Changing a nanobody against gluconokinase

The target is gluconokinase: MSKGKSFILMGVSSTGKTSVGTAVAQRLGIKLIDGDDLHPRANIIKMGEGHPLNDEDRAPWLERIRDAAFSLERKSEVGIIVCSALKKNTVI

Our starting nanobody, numbered sequentially along its chain, is: EVQLVESGGGLVQAGGSLRLSCAASGSISNVNMLGWYRQAPGKQRVVVASISSSGSTHYSNSVKGRFTISRDNAKNTVYLQMNSLKPEDTAVYYCWLLYEDLTLYWGQGTQVTVSS

Every structure and outcome here comes from computation, and none from measurement.

We begin with S52V and L104I. The binder's Ser52, in CDR2, rests against target Phe7, while its Leu104, in CDR3, lies on the target's helical residues Val24, Arg27 and Leu28. This design ranks far worse than the start, which remains the parent, our running best. No reliable binding arrangement emerges. Isoleucine branches closer to the backbone than leucine and may fit the helix poorly, but either change could be responsible.

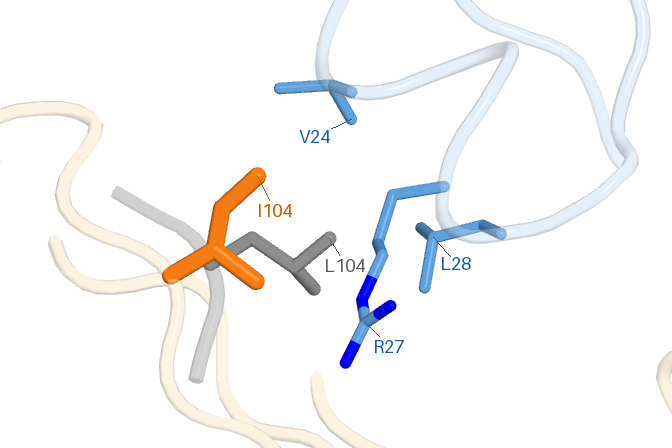
L104I beside target Val24, Arg27 and Leu28, with the old side chain gray, the new one orange and the target's residues blue. These views use one predicted model apiece and draw its polar contacts as dashes; the discussion ignores those that don't recur across predictions.

Next come L98V and E100Q, both in CDR3. Leu98 contacts target Val24, and Glu100 grazes target Leu9 and Asn89. Predicted affinity is lower than the parent's. The binder's placement is uncertain, though the shorter valine might leave a gap against the hydrophobic surface.

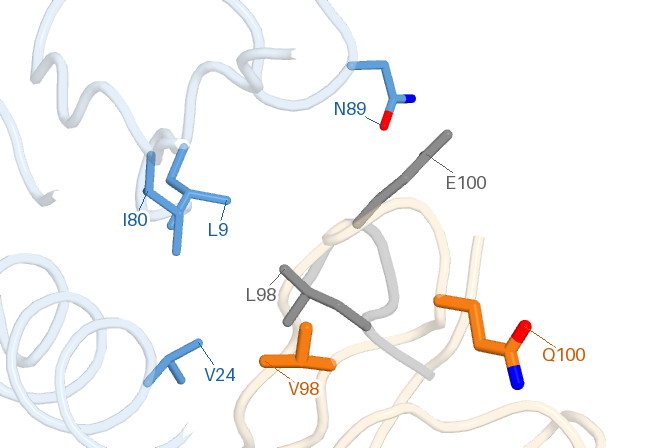
L98V and E100Q with target Leu9, Val24, Ile80 and Asn89.

Now take S52H and Y59N in CDR2, where Ser52 meets target Phe7 and Tyr59 only brushes target Ser2. The design ranks better and becomes the parent. His52 leans on target Lys5, the backbone of Asn59 hydrogen-bonds to target Ser2, and the binder's unchanged His58 gains a hydrogen bond to the backbone of target Ser76. These polar contacts plausibly explain the gain, although we cannot divide the credit between the changes.

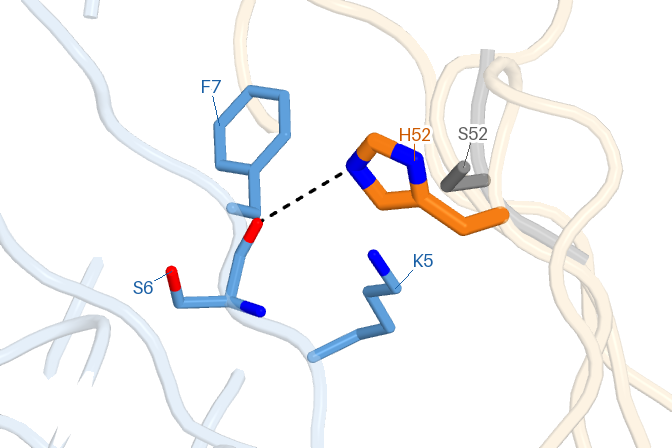
S52H with target Lys5, Ser6 and Phe7.

On that parent we make N32H, L98I and L104K. Asn32, in CDR1, touches target Phe7, Leu98 touches target Phe7 and Val24, and Leu104 covers the target helix. Predicted binding is far weaker, and the complex cannot be modelled with confidence. One suspect is Lys104, which would bring a positive charge to a hydrophobic patch beside target Arg27.

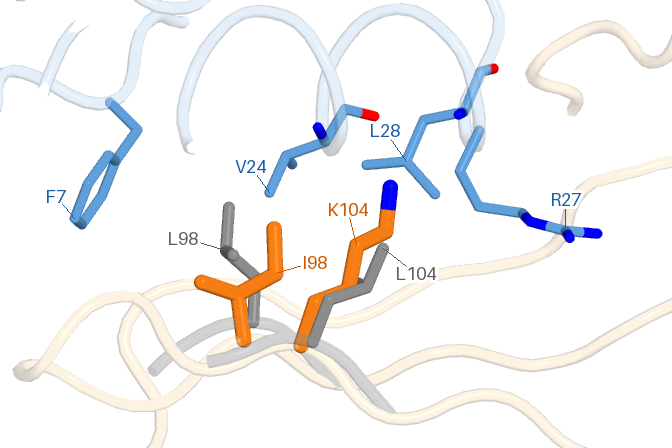
L104K and L98I laid onto the parent's pose, with target Phe7, Val24, Arg27 and Leu28.

Consider H52N, N59Y and L102I. His52 contacts target Lys5, Asn59 has its backbone bond to target Ser2, and Leu102, in CDR3, sits against target Leu9 and Val20. By the score, this design is far inferior. With no dependable structure, we cannot separate the effect of disturbing CDR2 from that of reshaping the leucine.

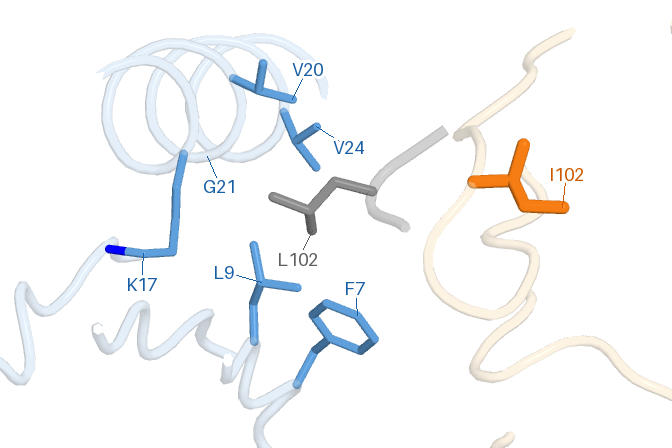
L102I laid onto the parent's pose, with target Leu9, Val20 and nearby residues.

H58R and L98R introduce a pair of arginines. His58 lies against target Gly4 and Val78 and bonds to the backbone of target Ser76, while Leu98 touches target Phe7 and Val24. The pair is computed to be strongly unfavorable, and the binder finds no clear position. Burying a long, charged side chain among the nonpolar neighbors of position 98 would probably be costly.

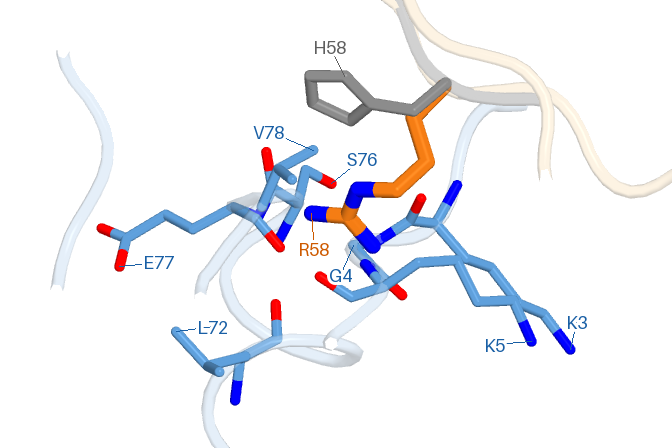
H58R overlaid on the parent's pose, with target residues including Gly4, Ser76 and Val78.

We turn to CDR1 with V31A, M33Y and L34V. Met33 contacts target Phe7 and Val78, whereas Val31 and Leu34 make no consistent contact. Predicted affinity is much higher, and all three changes carry forward. Tyr33 lies against target Phe7 and Leu9 and hydrogen-bonds to the backbone of Ile8 between them. A ring with a hydroxyl seems well suited to a strand offering both greasy side chains and a polar backbone, though this design does not isolate it.

Contacts shift elsewhere too. The binder's Arg45 bonds to the backbone of target Gln26. Its His58 leaves target Ser76 and Val78 to bond with the backbone of target Lys3 and touch target Lys5, which the binder's Ser56 releases.

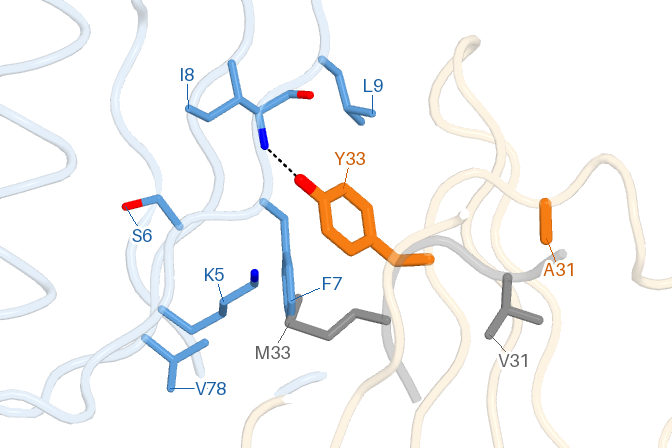
M33Y and V31A with target residues including Phe7, Ile8, Leu9 and Val78.

What about Y33M and V34L, which restore the earlier residues, together with Y99L in CDR3? Tyr33 holds the target strand, Val34 has no regular partner, and Tyr99 skims target Leu9. This ranks far worse. Met33 returns to target Phe7 and Val78 without the bond to Ile8, and Leu99 grazes Phe7. The binder's His58 and Leu98 regain some packing, but its Asn32 and Ser50 lose their strand contacts and Arg45 its bond to target Gln26. That supports a role for Tyr33, although the other changes may contribute.

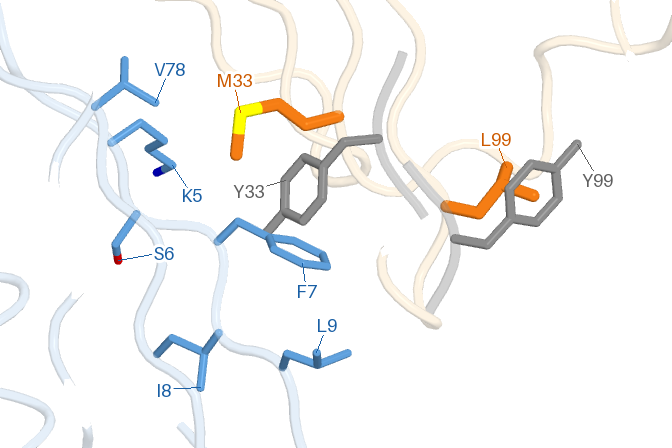
Y33M and Y99L with target residues including Phe7, Ile8, Leu9 and Val78.

Back in CDR3, we try E100W and L102V. Glu100 lightly touches target Leu9, Met10 and Val12, and Leu102 nestles among target Leu9, Val12, Val20 and Val82. Predicted binding is much weaker. The nanobody docks differently, with Trp100 on target Ser84 and Ala85 and Val102 just reaching target Pro52 and Arg58. A smaller anchor, a bulky neighbor or both may spoil the original fit.

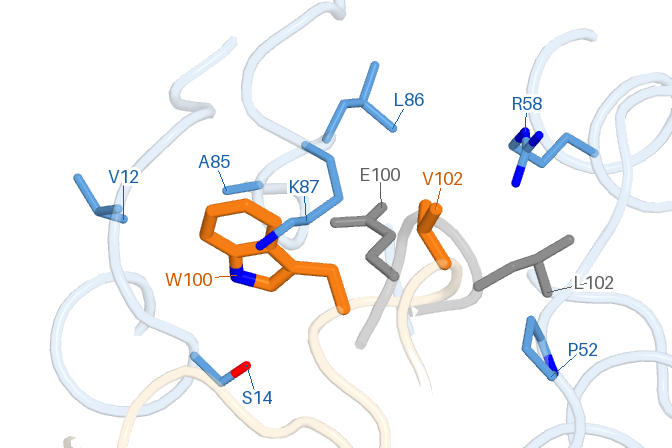
E100W and L102V, with the parent laid onto the new pose near target Pro52, Arg58 and Ala85.

Y33T and L102K alter the tyrosine on the target strand and the leucine in that hydrophobic cluster. The design is far inferior by the score and yields no trustworthy complex. Threonine probably cannot match the ring's reach, and lysine would put a charge among nonpolar side chains.

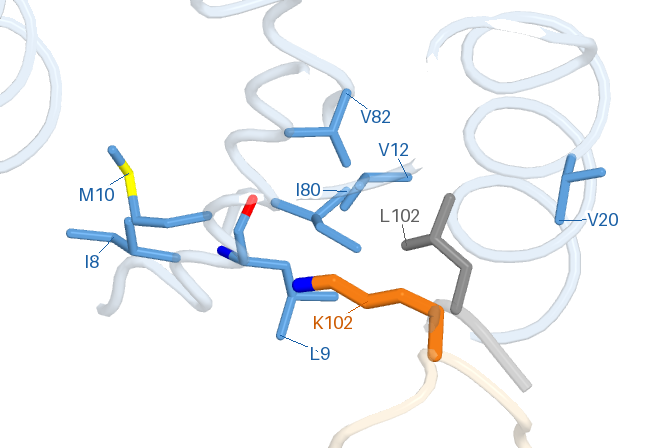
L102K placed on the parent's pose, with target residues including Leu9, Val12, Val20 and Val82.

With Y33R and S50L, we change two neighbors of target Phe7, the binder's Tyr33 and its CDR2 residue Ser50. Predicted affinity is far lower. The geometry is unresolved, but arginine may be a poor substitute for a flat aromatic ring, and leucine may crowd the space that serine occupies.

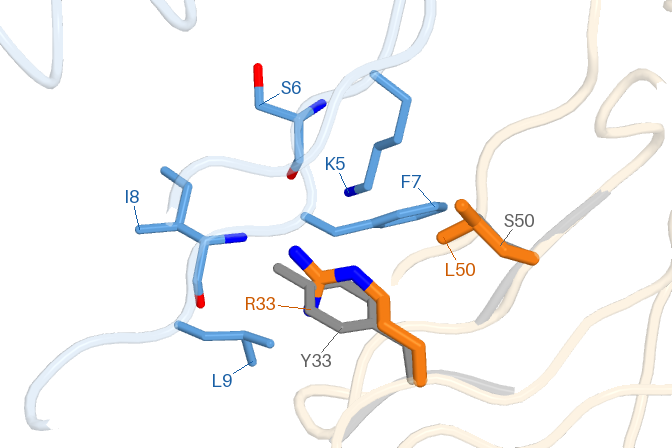
Y33R and S50L laid onto the parent's pose, along target Lys5 to Leu9.

Next are L98F and Y99F. In this parent Leu98 presses on target Leu9, which Tyr99 only brushes. These changes are computed to be highly unfavorable, with no convincing placement. Phenylalanine may be too bulky at 98, though the lost hydroxyl at 99 could also matter.

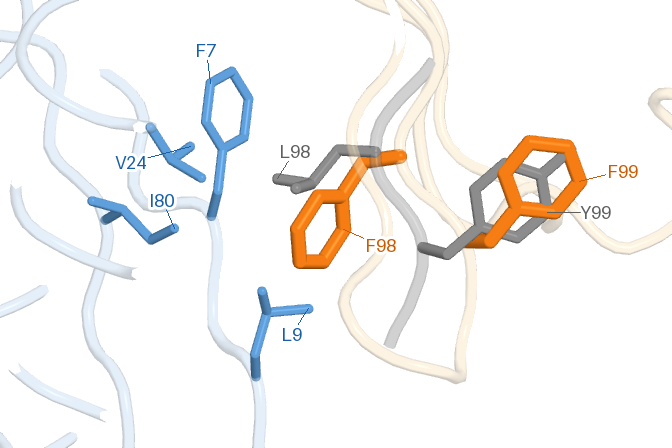
L98F and Y99F overlaid on the parent's pose, with target Phe7, Leu9, Val24 and Ile80.

L102S and L104I replace the leucines facing the target's hydrophobic cluster and its helix, respectively. The result ranks far worse, and its contacts cannot be read reliably. Small, polar serine would likely leave the cluster unfilled, and this is the second time L104I appears in a much poorer design.

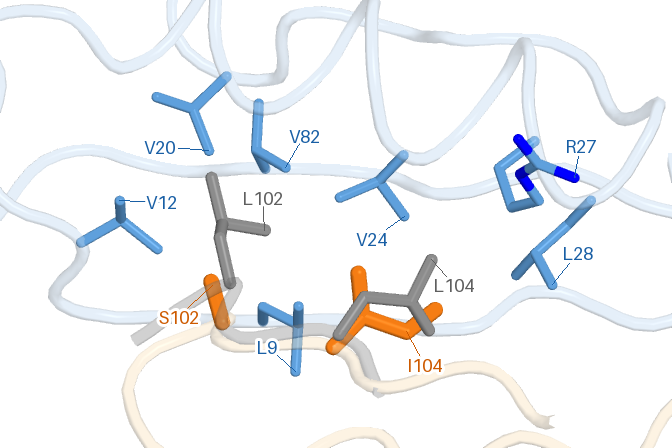
L102S and L104I on the parent's pose, with target Leu9, Val12, Val20, Val24, Arg27, Leu28 and Val82.

Now we pair N30S with L102I. Asn30, in CDR1, has no lasting target contact, while Leu102 sits in the cluster. Binding is predicted to be far weaker. The binder shifts, leaving Ser30 faintly touching target Ser14 and Ile102 grazing target Pro52, Leu53 and Arg58. Since Asn30 has no contact to lose, suspicion falls on the shape of residue 102.

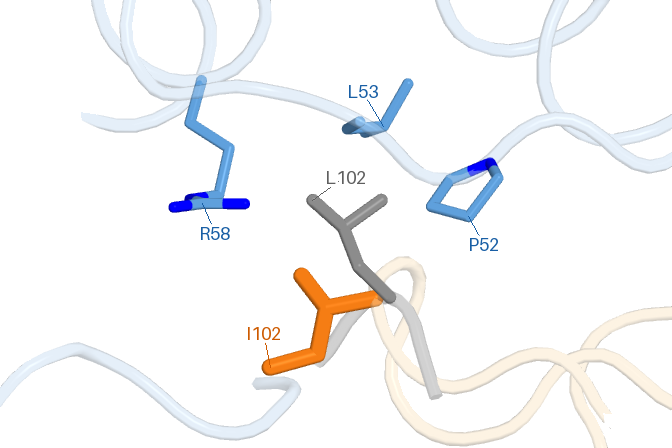
L102I, with the parent laid onto the new pose beside target Pro52, Leu53 and Arg58.

N32S and L102V both replace residues that lean on target Leu9. By the score, the design is greatly inferior. The binder is again displaced, with Ser32 skimming target Ser14 and Val102 skimming target Pro52, Leu53 and Arg58. A similar shift with different companion changes suggests that side chains branched near the backbone fit poorly at 102.

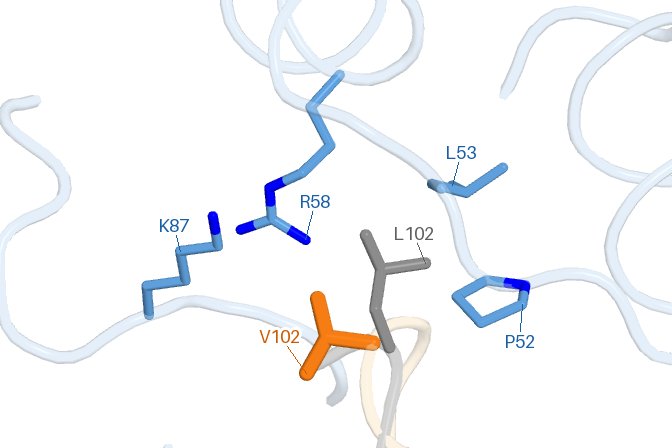
L102V, with the parent laid onto the new pose beside target Pro52, Leu53, Arg58 and Lys87.

Take S50G and L98Q, where Ser50 touches target Phe7 and Leu98 touches target Leu9. Predicted affinity is much lower, and no well-defined complex results. Glycine removes a small contact and glutamine brings a polar amide to a greasy surface, so either could hurt.

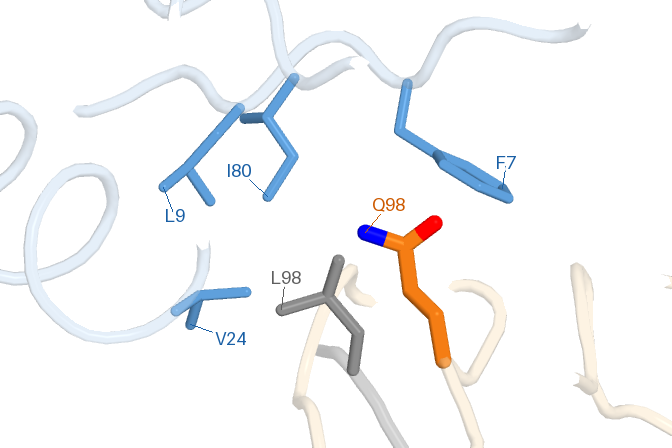
L98Q with target Phe7, Leu9, Val24 and Ile80.

Y33L and L102I put other hydrophobic residues where Tyr33 meets the target strand and Leu102 meets the cluster. This ranks far worse, with the binder's position left in doubt. Leucine cannot supply the tyrosine's side-chain hydrogen bond and isoleucine has a different shape from leucine, so hydrophobicity alone appears insufficient.

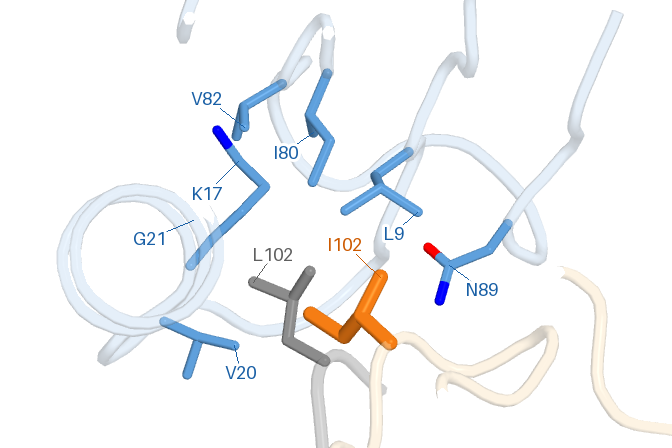
L102I with target residues including Leu9, Val20, Gly21 and Val82.

Then we have N32R and H52D. Asn32 rests on target Leu9, and His52 has no consistent contact in this parent. Predicted binding is stronger, and both changes are kept. Arg32 still lies on target Leu9, and Asp52 has no steady partner. The gains appear in CDR3, where Glu100 hydrogen-bonds to the backbone of target Met10 and pairs backbone to backbone with target Gly11, while Leu102 adds target Gly21. The effect may be indirect, since the changed residues' own contacts do not explain it.

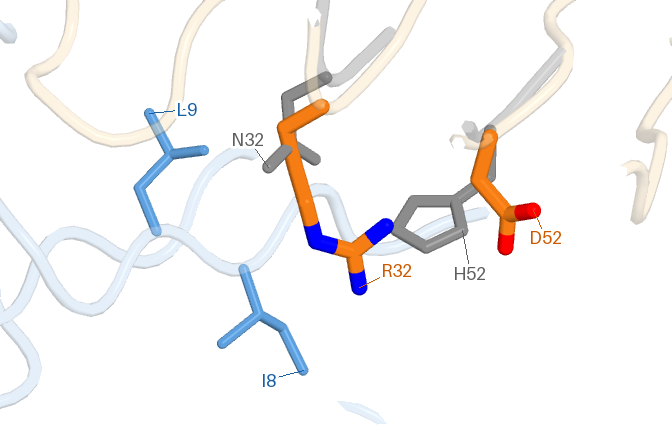
N32R and H52D with target Ile8 and Leu9.

That design is the best overall and ranks far better than the start. It carries V31A, N32R, M33Y, L34V, S52D and Y59N, and its sequence is: EVQLVESGGGLVQAGGSLRLSCAASGSISNARYVGWYRQAPGKQRVVVASIDSSGSTHNSNSVKGRFTISRDNAKNTVYLQMNSLKPEDTAVYYCWLLYEDLTLYWGQGTQVTVSS

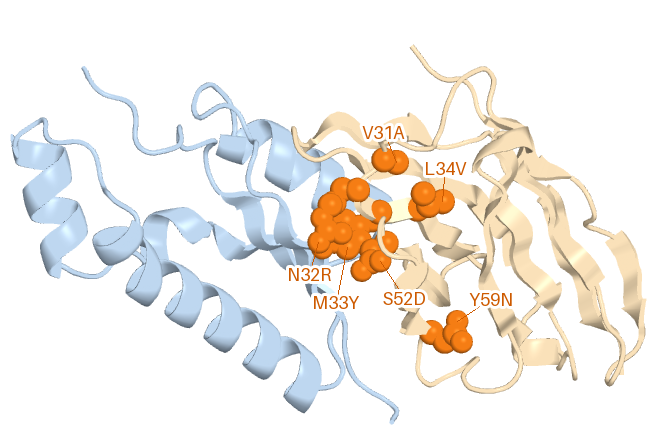
The whole final complex, with the target pale blue, the binder pale orange and side chains that differ from the start as orange spheres.

So what does this target want? Remembering that no change is tested alone, we can say that the predictions favor closely fitted hydrophobic contacts backed by hydrogen bonds to the target's backbone. On the binder, they favor tyrosine at 33, covering target Phe7 and Leu9 while bonding to Ile8. They also favor leucine at 98 against target Leu9, at 102 in the cluster around target Leu9, Val12, Val20 and Val82, and at 104 along the helix.

Around that core, the binder's Tyr37, Arg45, Val47, Trp96 and Trp106 cover target Arg27 and Leu28, though none is varied here. Its His58 and Glu100 supply backbone-directed hydrogen bonds, and a small Ser50 sits beside target Phe7. Positions 32 and 52 seem to allow more variety, with arginine and aspartate in the best design.

The predictions argue against removing the tyrosine at 33, putting charged or polar residues at the three leucine positions, or reshaping those leucines. Even valine and isoleucine, which look like mild substitutes, appear there only in designs with weaker predicted binding.